The target is a chain of RNA polymerase I, the enzyme that transcribes ribosomal RNA, from the fungal family Lichtheimiaceae. The sequence may cover only one domain.

Target sequence: MQQSSNKNILLSDLFRIKDIDPNGKRFDRVSRLVGKSETYEMTVLLDYNSEIYPLEINEKVSIVLASSLSLEAKSEAGNADGNEARESWRERAPGEHDLSDEYEYVMFGKVYRYEDSNPGVDEVGKSVAVYISFGGLLMCLDGDCRHLEPLTVGEHVYLLMRK

Starting binder, a 64-residue minibinder: MDPFDILFEAKNKALREGMSQEEAEEYLKEVYEELYAKIEDPEEKQNLYNLYEWLLVIIALKHQ

The predicted pose of the binder on its target:
């Protein structure tokens, strides 16, 4: 079922929800979660549509960031047209299955900032914060640079979640 | 300079200089209010406010 060569997965991790709307709820349809990775020293801060996808404190949610929804590795011909592959939203053909079929919640956005998580600390480059916008819904991932290295400023990504 | 970059740099300056949570929040608020007053587009104003609130949460998490 899982494809053996899945270069389109940039991050896949399980987060436990530590808090929801820590500064109070601002909008009826949007909540802000704070989560901590069950696997790594990593924290997520994420705006999401809580009307369609309600979540609760202490739930575990699988979060995936992917460069495409394709279940097949991108061809080298597609990579040769780099701009198209980088910027296209892939439209789903009728009856075609893609990565979103395995998940309950999907957003499309763009990585807009990648910075040192702890400015002023002498040990440079160990922890980074990556910021992504999904049409105004914001995400921050804060963790070890080795896990977040695949996320590149200016690139588009899909966020996929399931419980 | 982009107002969003200025706000991020304000948060980074507060962390780099070791401000307390209260000092960092006050500093960020001052920078935010100056930027907000200069922006005319309502959508950009709302996006700046949303970022400001996000950065307050990040500051609080860094001081835990």
């Amino acid at each position: 079922m899982q494809q053996s060569s899945n270069k389109n997965i940039l991050l896949s991790d399980l987060f436990r929800i530590k808090d929801i709307d820590p500064n109070g709820k601002r909008f009826d349809r949007v909540s802000r979660l704070v989560g901590k990775s069950e696997t790594y020293e990593m924290t997520v801060l994420l705006d999401y549509n809580s009307e369609i996808y309600p979540l609760e404190i202490n739930e575990k949610v699988s979060i995936v960031l992917a460069s495409s929804l394709s279940l097949e590795a991108k061809s080298e011909a597609g990579n040769a047209d780099g701009n198209e592959a980088r910027e296209s939203w892939r439209e789903r053909a009728p009856g075609e299955h893609d990565l979103s079929d395995e998940y309950e919640y999907v957003m499309f956005g763009k990585v807009y900032r990648y910075e040192d998580s702890n400015p002023g600390v002498d040990e440079v480059g160990k922890s980074v914060a990556v910021y992504i916008s999904f049409g105004g819904l914001l995400m921050c991932l804060d963790g070890d640079c080795r896990h977040l290295e695949p996320l590149t400023v200016g690139e588009h990504v899909y966020l996929l979640m399931r419980k | 300079m982009d107002p969003f970059d200025i706000l991020f740099e304000a948060k980074n300056k507060a962390l780099r200089e070791g401000m307390s949570q209260e000092e960092a929040e006050e500093y960020l608020k001052e920078v935010y209010e100056e930027l907000y007053a200069k922006i005319e587009d309502p959508e950009e104003k709302q996006n700046l406010y949303n970022l400001y609130e996000w950065l307050l949460v990040i500051i609080a998490l860094k001081h835990q």

The target site is a sheet surface bearing Val34, Leu45, Tyr131, Leu138, Met139 and Cys140. Around it lie the charged Arg32, Arg113, Glu115 and Asp142, and loops carrying Arg26 and Ser117 to Pro119. The binder meets it with helices 1 and 3.

Nothing here is measured: every structure and outcome is a prediction. Mutations are always in the binder. Each variant is built on and compared with the current lead, initially the starting design, and its mutations are dropped unless it takes over that role.

## Variant 1: Phe8Trp

Phe8, in helix 1, rests against target Tyr112, Arg113 and Tyr131. With tryptophan there, predicted affinity is far lower. No reliable bound arrangement emerges, perhaps because the larger ring does not fit among these side chains.

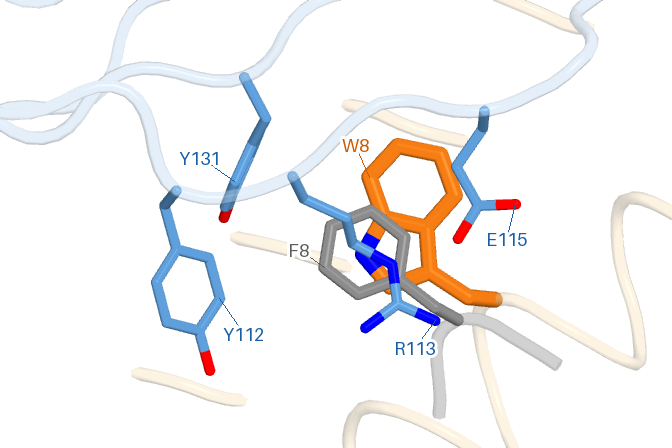
Phe8Trp beside target Tyr112, Arg113, Glu115 and Tyr131, with the old side chain gray, the new one orange and target residues blue. The close-ups each come from a single predicted structure, whose polar contacts are dashed; the text goes by what most predictions agree on, which may be fewer bonds.

## Variant 2: Leu15Val/Lys62Arg

Leu15 in helix 1 leans on target Pro119. Lys62, near the end of helix 3, hydrogen-bonds to target Ser117 and Asn118 and forms a salt bridge with Asp142. The modelled interaction gets weaker. The shorter Val15 loses Pro119, and Arg62 keeps only the bond to the Ser117 backbone. Either loss could be responsible.

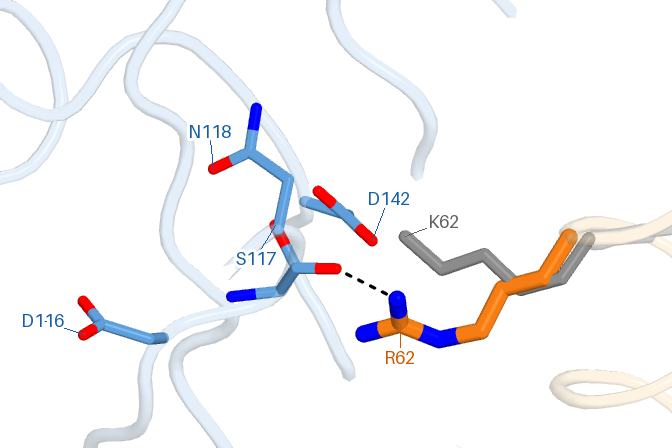
Lys62Arg with target Asp116, Ser117, Asn118 and Asp142.

## Variant 3: Phe8Tyr

This mutation adds a hydroxyl to the ring lying against target Tyr112, Arg113 and Tyr131. It is expected to hurt. Tyr8 keeps those contacts and hydrogen-bonds to Tyr112, but binder Lys62 loses its bond to the target's Ser117 backbone. Accommodating the hydroxyl may disturb the fit elsewhere.

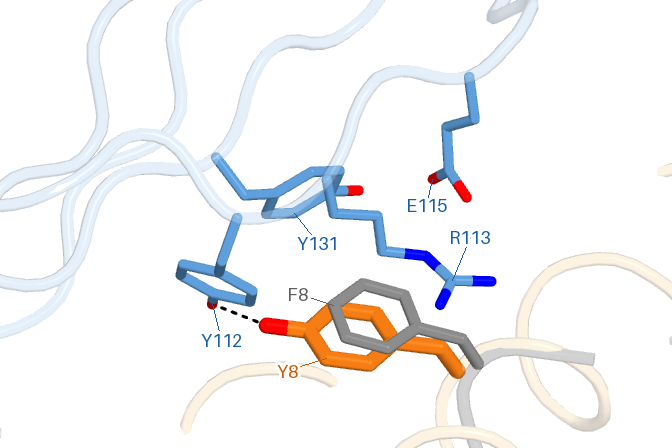
Phe8Tyr with target Tyr112, Arg113, Glu115 and Tyr131.

## Variant 4: Gln46Asp/Tyr49Asp

In helix 3, Gln46 has no stable partner and Tyr49 lies against target Arg26. Predicted affinity is higher, and this variant becomes the current lead. Asp49 forms a salt bridge with Arg26, while Asp46 makes a backbone hydrogen bond to it. Acidic groups plausibly suit this positive loop residue, though the two contributions cannot be separated.

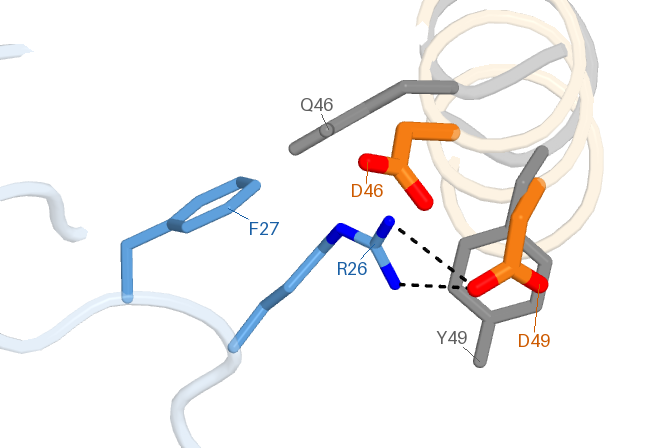
Gln46Asp and Tyr49Asp near target Arg26 and Phe27.

## Variant 5: Leu56Met/Lys62Arg

Leu56 only grazes target Asn23, while Lys62 links the target's Ser117 backbone and Asp142. Together the mutations are expected to hurt. Met56 stays just as peripheral, and Arg62 retains the salt bridge but loses Ser117. The broad guanidinium may satisfy this site less well than lysine's compact amine.

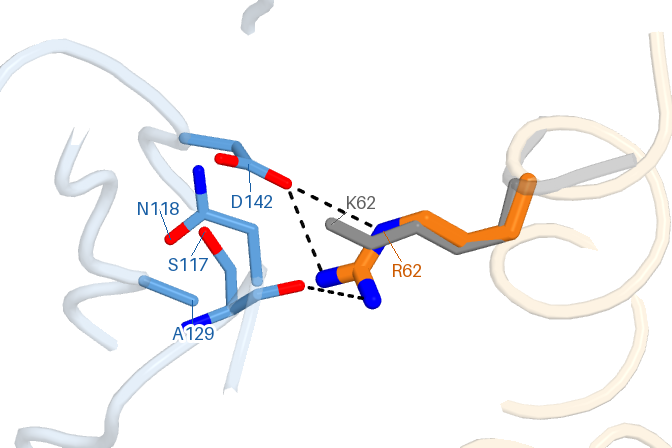
Lys62Arg among target Ser117, Asn118, Ala129 and Asp142.

## Variant 6: Lys11Arg/Glu53Gln/Leu61Arg

Lys11 pairs with target Glu115 and hydrogen-bonds to Tyr131. Glu53 pairs with target Arg26, and Leu61 covers target Val34. The modelled interaction gets much weaker, with no dependable placement of the binder. Putting a charge against Val34 and removing the acid beside Arg26 are possible causes, but no mutation is tested alone.

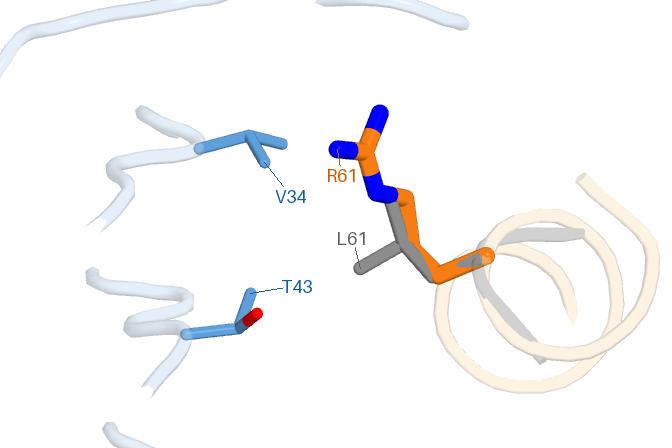
Leu61Arg near target Val34 and Thr43, with the variant overlaid on the earlier pose.

## Variant 7: Trp54Val

Trp54 spreads from the middle of helix 3 over target Arg32, Leu45, Tyr131, Leu138, Met139 and Cys140. Valine gives far higher predicted affinity, making this the current lead.

Val54 touches only Leu45 and Leu138, and binder Ile58 loses Leu45. Meanwhile binder Arg16 reaches target Gly120, and binder Asn50 hydrogen-bonds to the target's Gly136 backbone. Tryptophan may have been too bulky to let the helices settle, despite its broad contact.

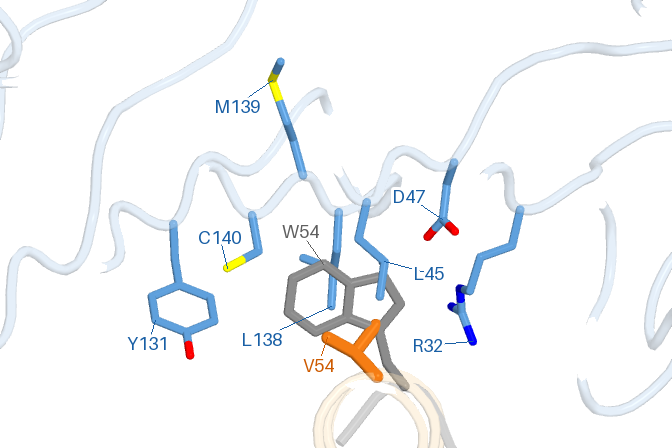
Trp54Val over target Arg32, Leu45, Tyr131, Leu138 and Cys140.

## Variant 8: Val57Phe

Val57 sits against target Pro22 and Leu45. The substitution is expected to hurt badly. Phe57 trades Pro22 for Val34, binder Ile58 comes away from target Tyr131 and Cys140, and binder Lys11 loses its bond to Tyr131. The ring probably props helix 3 off the sheet.

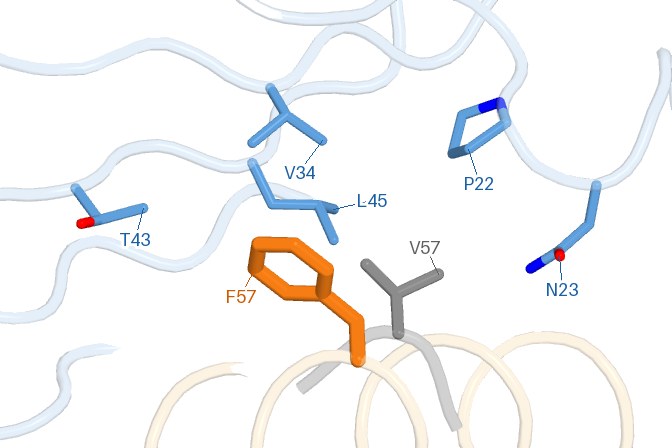
Val57Phe with target Pro22, Asn23, Val34, Thr43 and Leu45.

## Variant 9: Lys62Phe

Lys62 engages target Ser117, Asn118 and Asp142. Predicted affinity is much lower with phenylalanine, which finds no lasting partner. Binder Asn12 and Leu15 also lose target Pro119, and Arg16 loses Gly120. This suggests that the lysine's polar bonds help hold the target loop against helix 1.

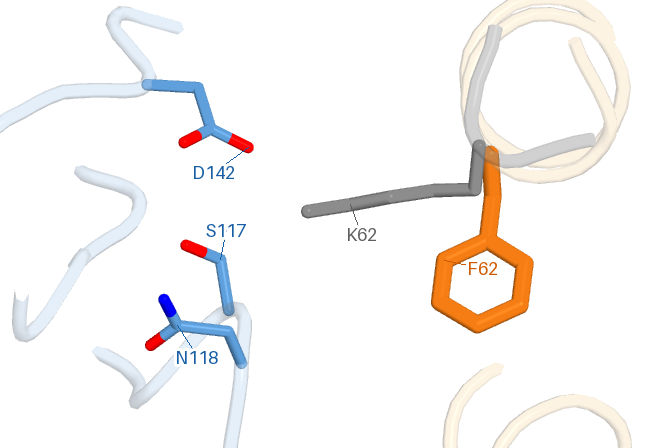
Lys62Phe beside target Ser117, Asn118 and Asp142.

## Variant 10: Phe8Ala/Leu55Gly

Phe8 contacts target Tyr112, Arg113 and Tyr131, and Leu55 just brushes Tyr131. The modelled interaction gets far weaker. The binder shifts, leaving Ala8 against target Glu115 and Gly55 without a partner. Binder Asn12 moves from Glu115 to Asp116 and Ser117, and the salt bridge from Asp49 to target Arg26 breaks. Losing the ring likely removes an anchor, and glycine may also loosen helix 3.

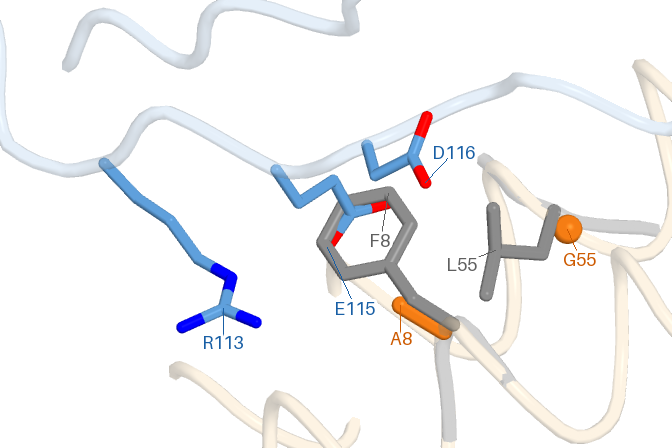
Phe8Ala and Leu55Gly with target Arg113, Glu115 and Asp116, the old binder overlaid on the new pose.

## Variant 11: Phe8Leu/Leu56Tyr

Phe8 lies on target Tyr112, Arg113 and Tyr131, whereas Leu56 hardly reaches target Asn23. Predicted affinity ends up far lower, and the bound position is uncertain. Leucine may be a poor substitute for a flat ring here, but Tyr56 could share the blame.

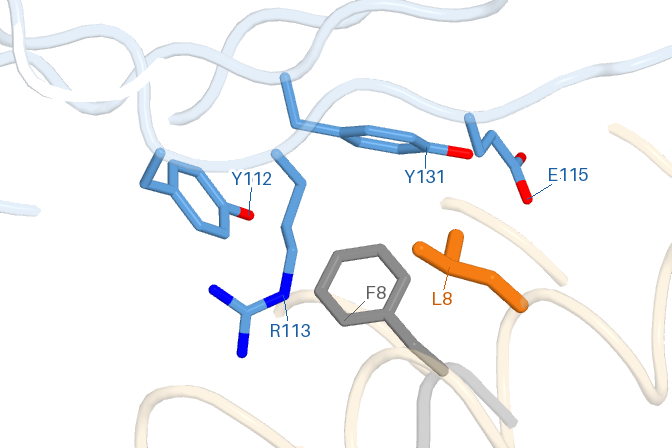
Phe8Leu with target Tyr112, Arg113, Glu115 and Tyr131.

## Variant 12: Asp49Glu/Lys62Met

Asp49 pairs with target Arg26, and Lys62 with the target's Ser117, Asn118 and Asp142. This combination is expected to hurt severely. It yields no trustworthy complex. Glutamate preserves the charge at 49, so the likelier cause is methionine, which resembles lysine in shape but lacks its amine.

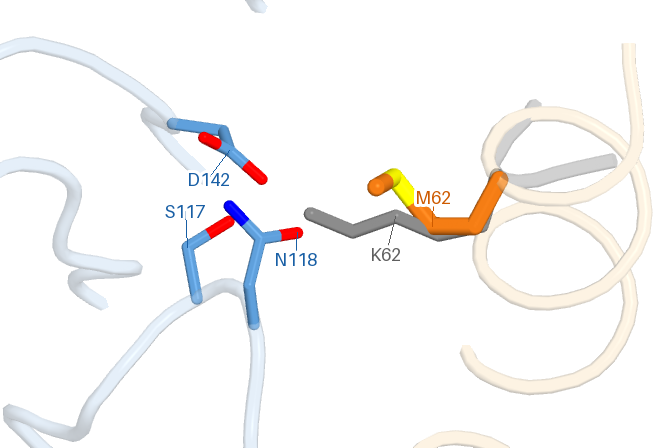
Lys62Met near target Ser117, Asn118 and Asp142, with the variant overlaid on the earlier pose.

## Variant 13: Asn47Glu/Glu53Tyr/Val54Phe

Binder Asn47 has no steady contact, Glu53 lies along target Arg26, and Val54 touches target Leu45 and Leu138. The modelled interaction gets stronger, and all three mutations pass into the current lead.

Glu47 remains unpartnered and Tyr53 stays on Arg26. Phe54 extends to target Arg32, Tyr131, Met139 and Cys140, while binder Ile58 regains Leu45. Phenylalanine may offer tryptophan's coverage without its bulk, although its effect is not isolated.

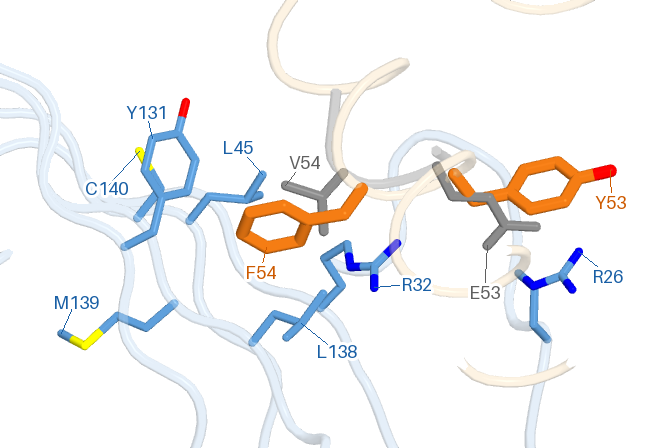
Val54Phe and Glu53Tyr with target Arg26, Arg32, Leu45, Tyr131 and Leu138.

## Variant 14: Tyr53Asp

Tyr53 rests on target Arg26. Predicted affinity is essentially unchanged with aspartate, and the current lead keeps its tyrosine. Asp53 only skims target Asn23 and Arg32. Either the ring contributes little, or a negative charge near the arginines makes up for it.

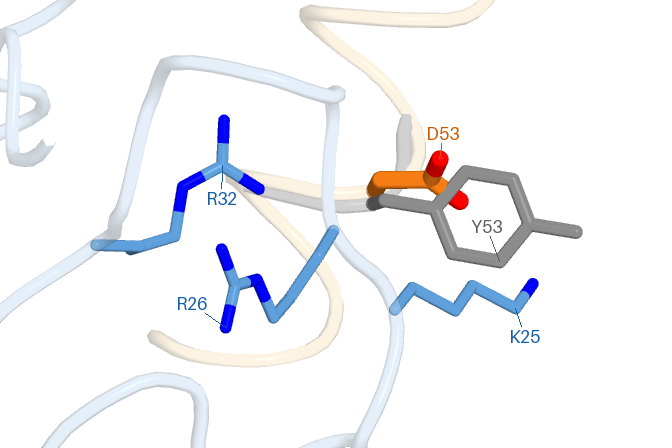
Tyr53Asp near target Lys25, Arg26 and Arg32.

## Variant 15: Phe8Glu/Tyr53Ile

These mutations replace the ring on target Tyr112, Arg113 and Tyr131 and the ring on target Arg26. The result is a much weaker modelled interaction, with no well-defined docking. Since position 53 tolerates aspartate, suspicion falls mainly on Glu8, whose charge seems no substitute for aromatic packing even beside Arg113.

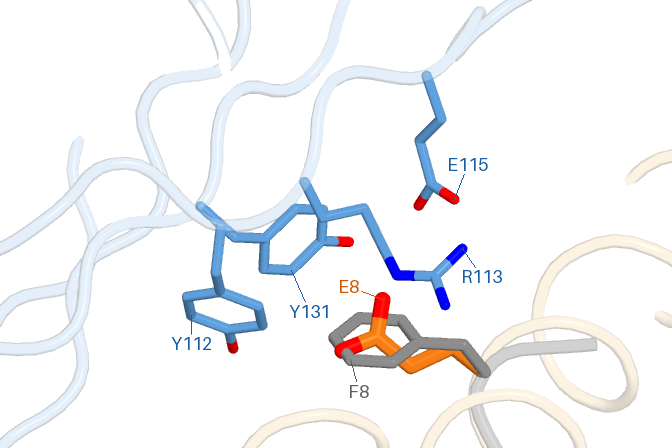
Phe8Glu with target Tyr112, Arg113, Glu115 and Tyr131.

## Variant 16: Arg16Asn/Ile58Val

Arg16 lies against target Pro119, and Ile58 against target Leu45, Tyr131 and Cys140. The pair is expected to make little difference, so the current lead stands. Both shorter side chains are left with only faint contact. Binder Asn12 and Leu15 also lose Pro119, and Lys62 loses a bond to target Ser117. The contacts do not explain why this costs so little.

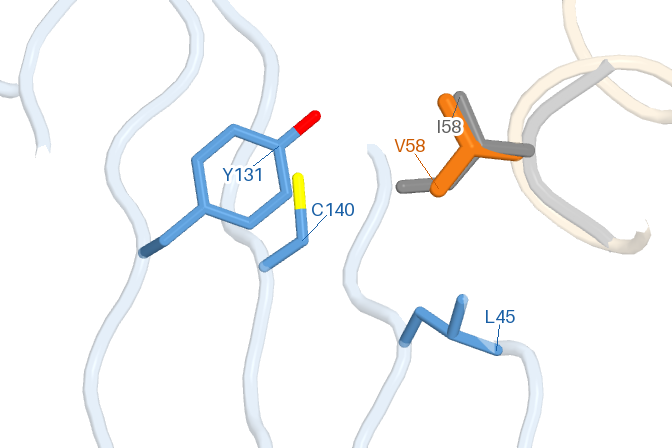
Ile58Val with target Leu45, Tyr131 and Cys140.

## Variant 17: Asn50Thr/Phe54Val/Val57Asn

Asn50 hydrogen-bonds to target Arg32 and the Gly136 backbone. Phe54 covers the central sheet, and Val57 meets target Pro22 and Leu45. Predicted affinity is far lower.

Thr50 turns to target Arg26 and Leu138, Val54 holds only Leu138, and Asn57 hydrogen-bonds to target Asn23 and Arg32 while still touching Leu45. Valine at 54 served in an earlier lead, so the cause may be the lost Asn50 bonds, a polar group on Leu45, or the changes together.

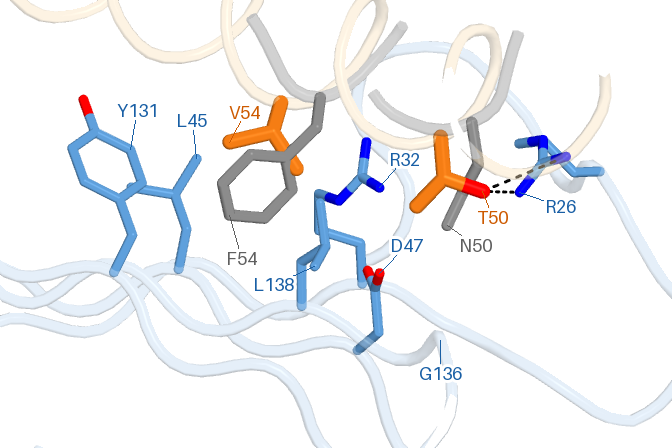
Phe54Val and Asn50Thr with target Arg26, Arg32, Leu45, Gly136 and Leu138.

## Variant 18: Phe8Leu/Asn12Glu/Leu61Ile

Phe8 contacts target Tyr112, Arg113 and Tyr131. Asn12 hydrogen-bonds to target Glu115 and touches Pro119, and Leu61 sits on target Val34. The modelled interaction gets weaker.

Ile61 keeps Val34, but Leu8 loses Tyr112. Glu12 gains a salt bridge with Arg113 as binder Asp5 loses its own, and it sits close to the like charge of Glu115. Repulsion and thinner packing may both contribute.

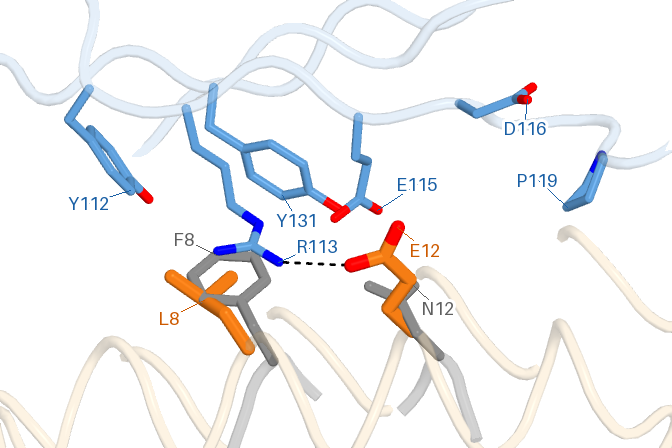
Phe8Leu and Asn12Glu with target Tyr112, Arg113, Glu115, Pro119 and Tyr131.

## Variant 19: Arg16Phe/Lys62His

Arg16 touches target Pro119, while Lys62 bonds to target Ser117, Asn118 and Asp142. These mutations are expected to hurt considerably. Phe16 lies on Asn118 instead, and His62 has no stable contact. Binder Asn12 and Leu15 lose Pro119, and Glu9 loses target Arg113. The pattern resembles Lys62Phe, pointing to the missing amine, though Phe16 may add to it.

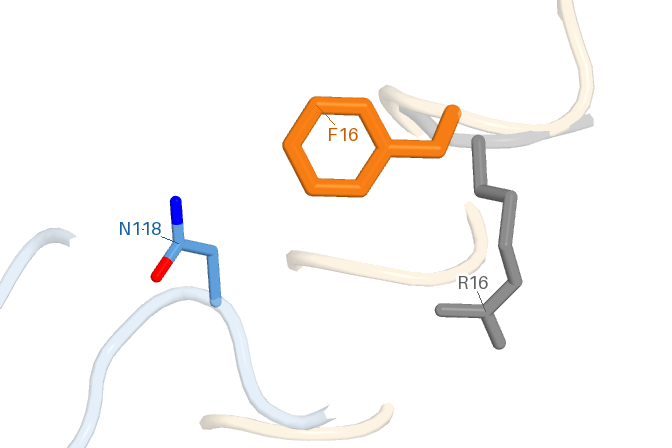
Arg16Phe beside target Asn118, with the old binder overlaid on the new pose.

## Final design

The best design overall is variant 13, which differs from the start by Gln46Asp/Asn47Glu/Tyr49Asp/Glu53Tyr/Trp54Phe. Its predicted affinity is far higher than the starting design's, and its interface is modelled with confidence.

Final sequence: MDPFDILFEAKNKALREGMSQEEAEEYLKEVYEELYAKIEDPEEKDELDNLYYFLLVIIALKHQ

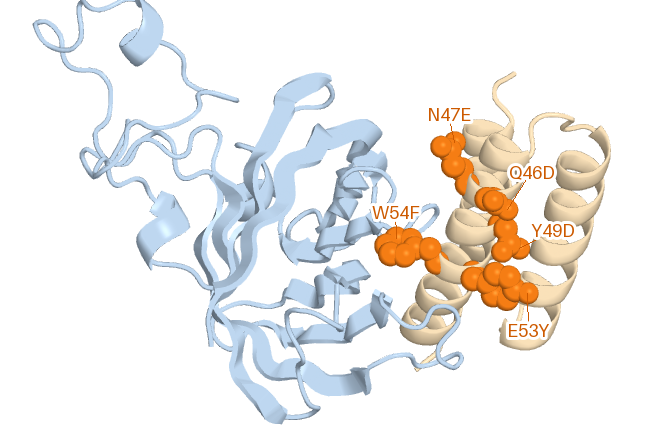
The final complex, with the target pale blue, the binder pale orange and side chains that differ from the start as orange spheres.

## What the target wants

The predictions favor hydrophobic side chains of carefully limited size on the target's sheet. Binder position 54 does well with phenylalanine or valine, and much less well with tryptophan. Position 57 suits a small hydrophobe beside target Pro22 and Leu45. Aliphatic residues at 58 and 61 complete this face in the best model.

Two further binder positions look like anchors. Phe8 fits against target Tyr112, Arg113 and Tyr131, and Lys62 ties together target Ser117, Asn118 and Asp142. Every variant that replaces either has lower predicted affinity, even with tyrosine at 8 or arginine at 62, although many carry other mutations too.

Around the rim, the models favor complementary polar groups: binder Asp49 near target Arg26, Asn50 at Arg32 and Gly136, Asp5 and Glu9 at Arg113, and Lys11 and Asn12 at Glu115. Position 53 accepts either tyrosine or aspartate. The predictions argue against tryptophan at 8 or 54, a ring at 57 and loss of the amine at 62. More tentatively, they disfavor an acid beside target Glu115 and charged or polar groups over Val34 and Leu45.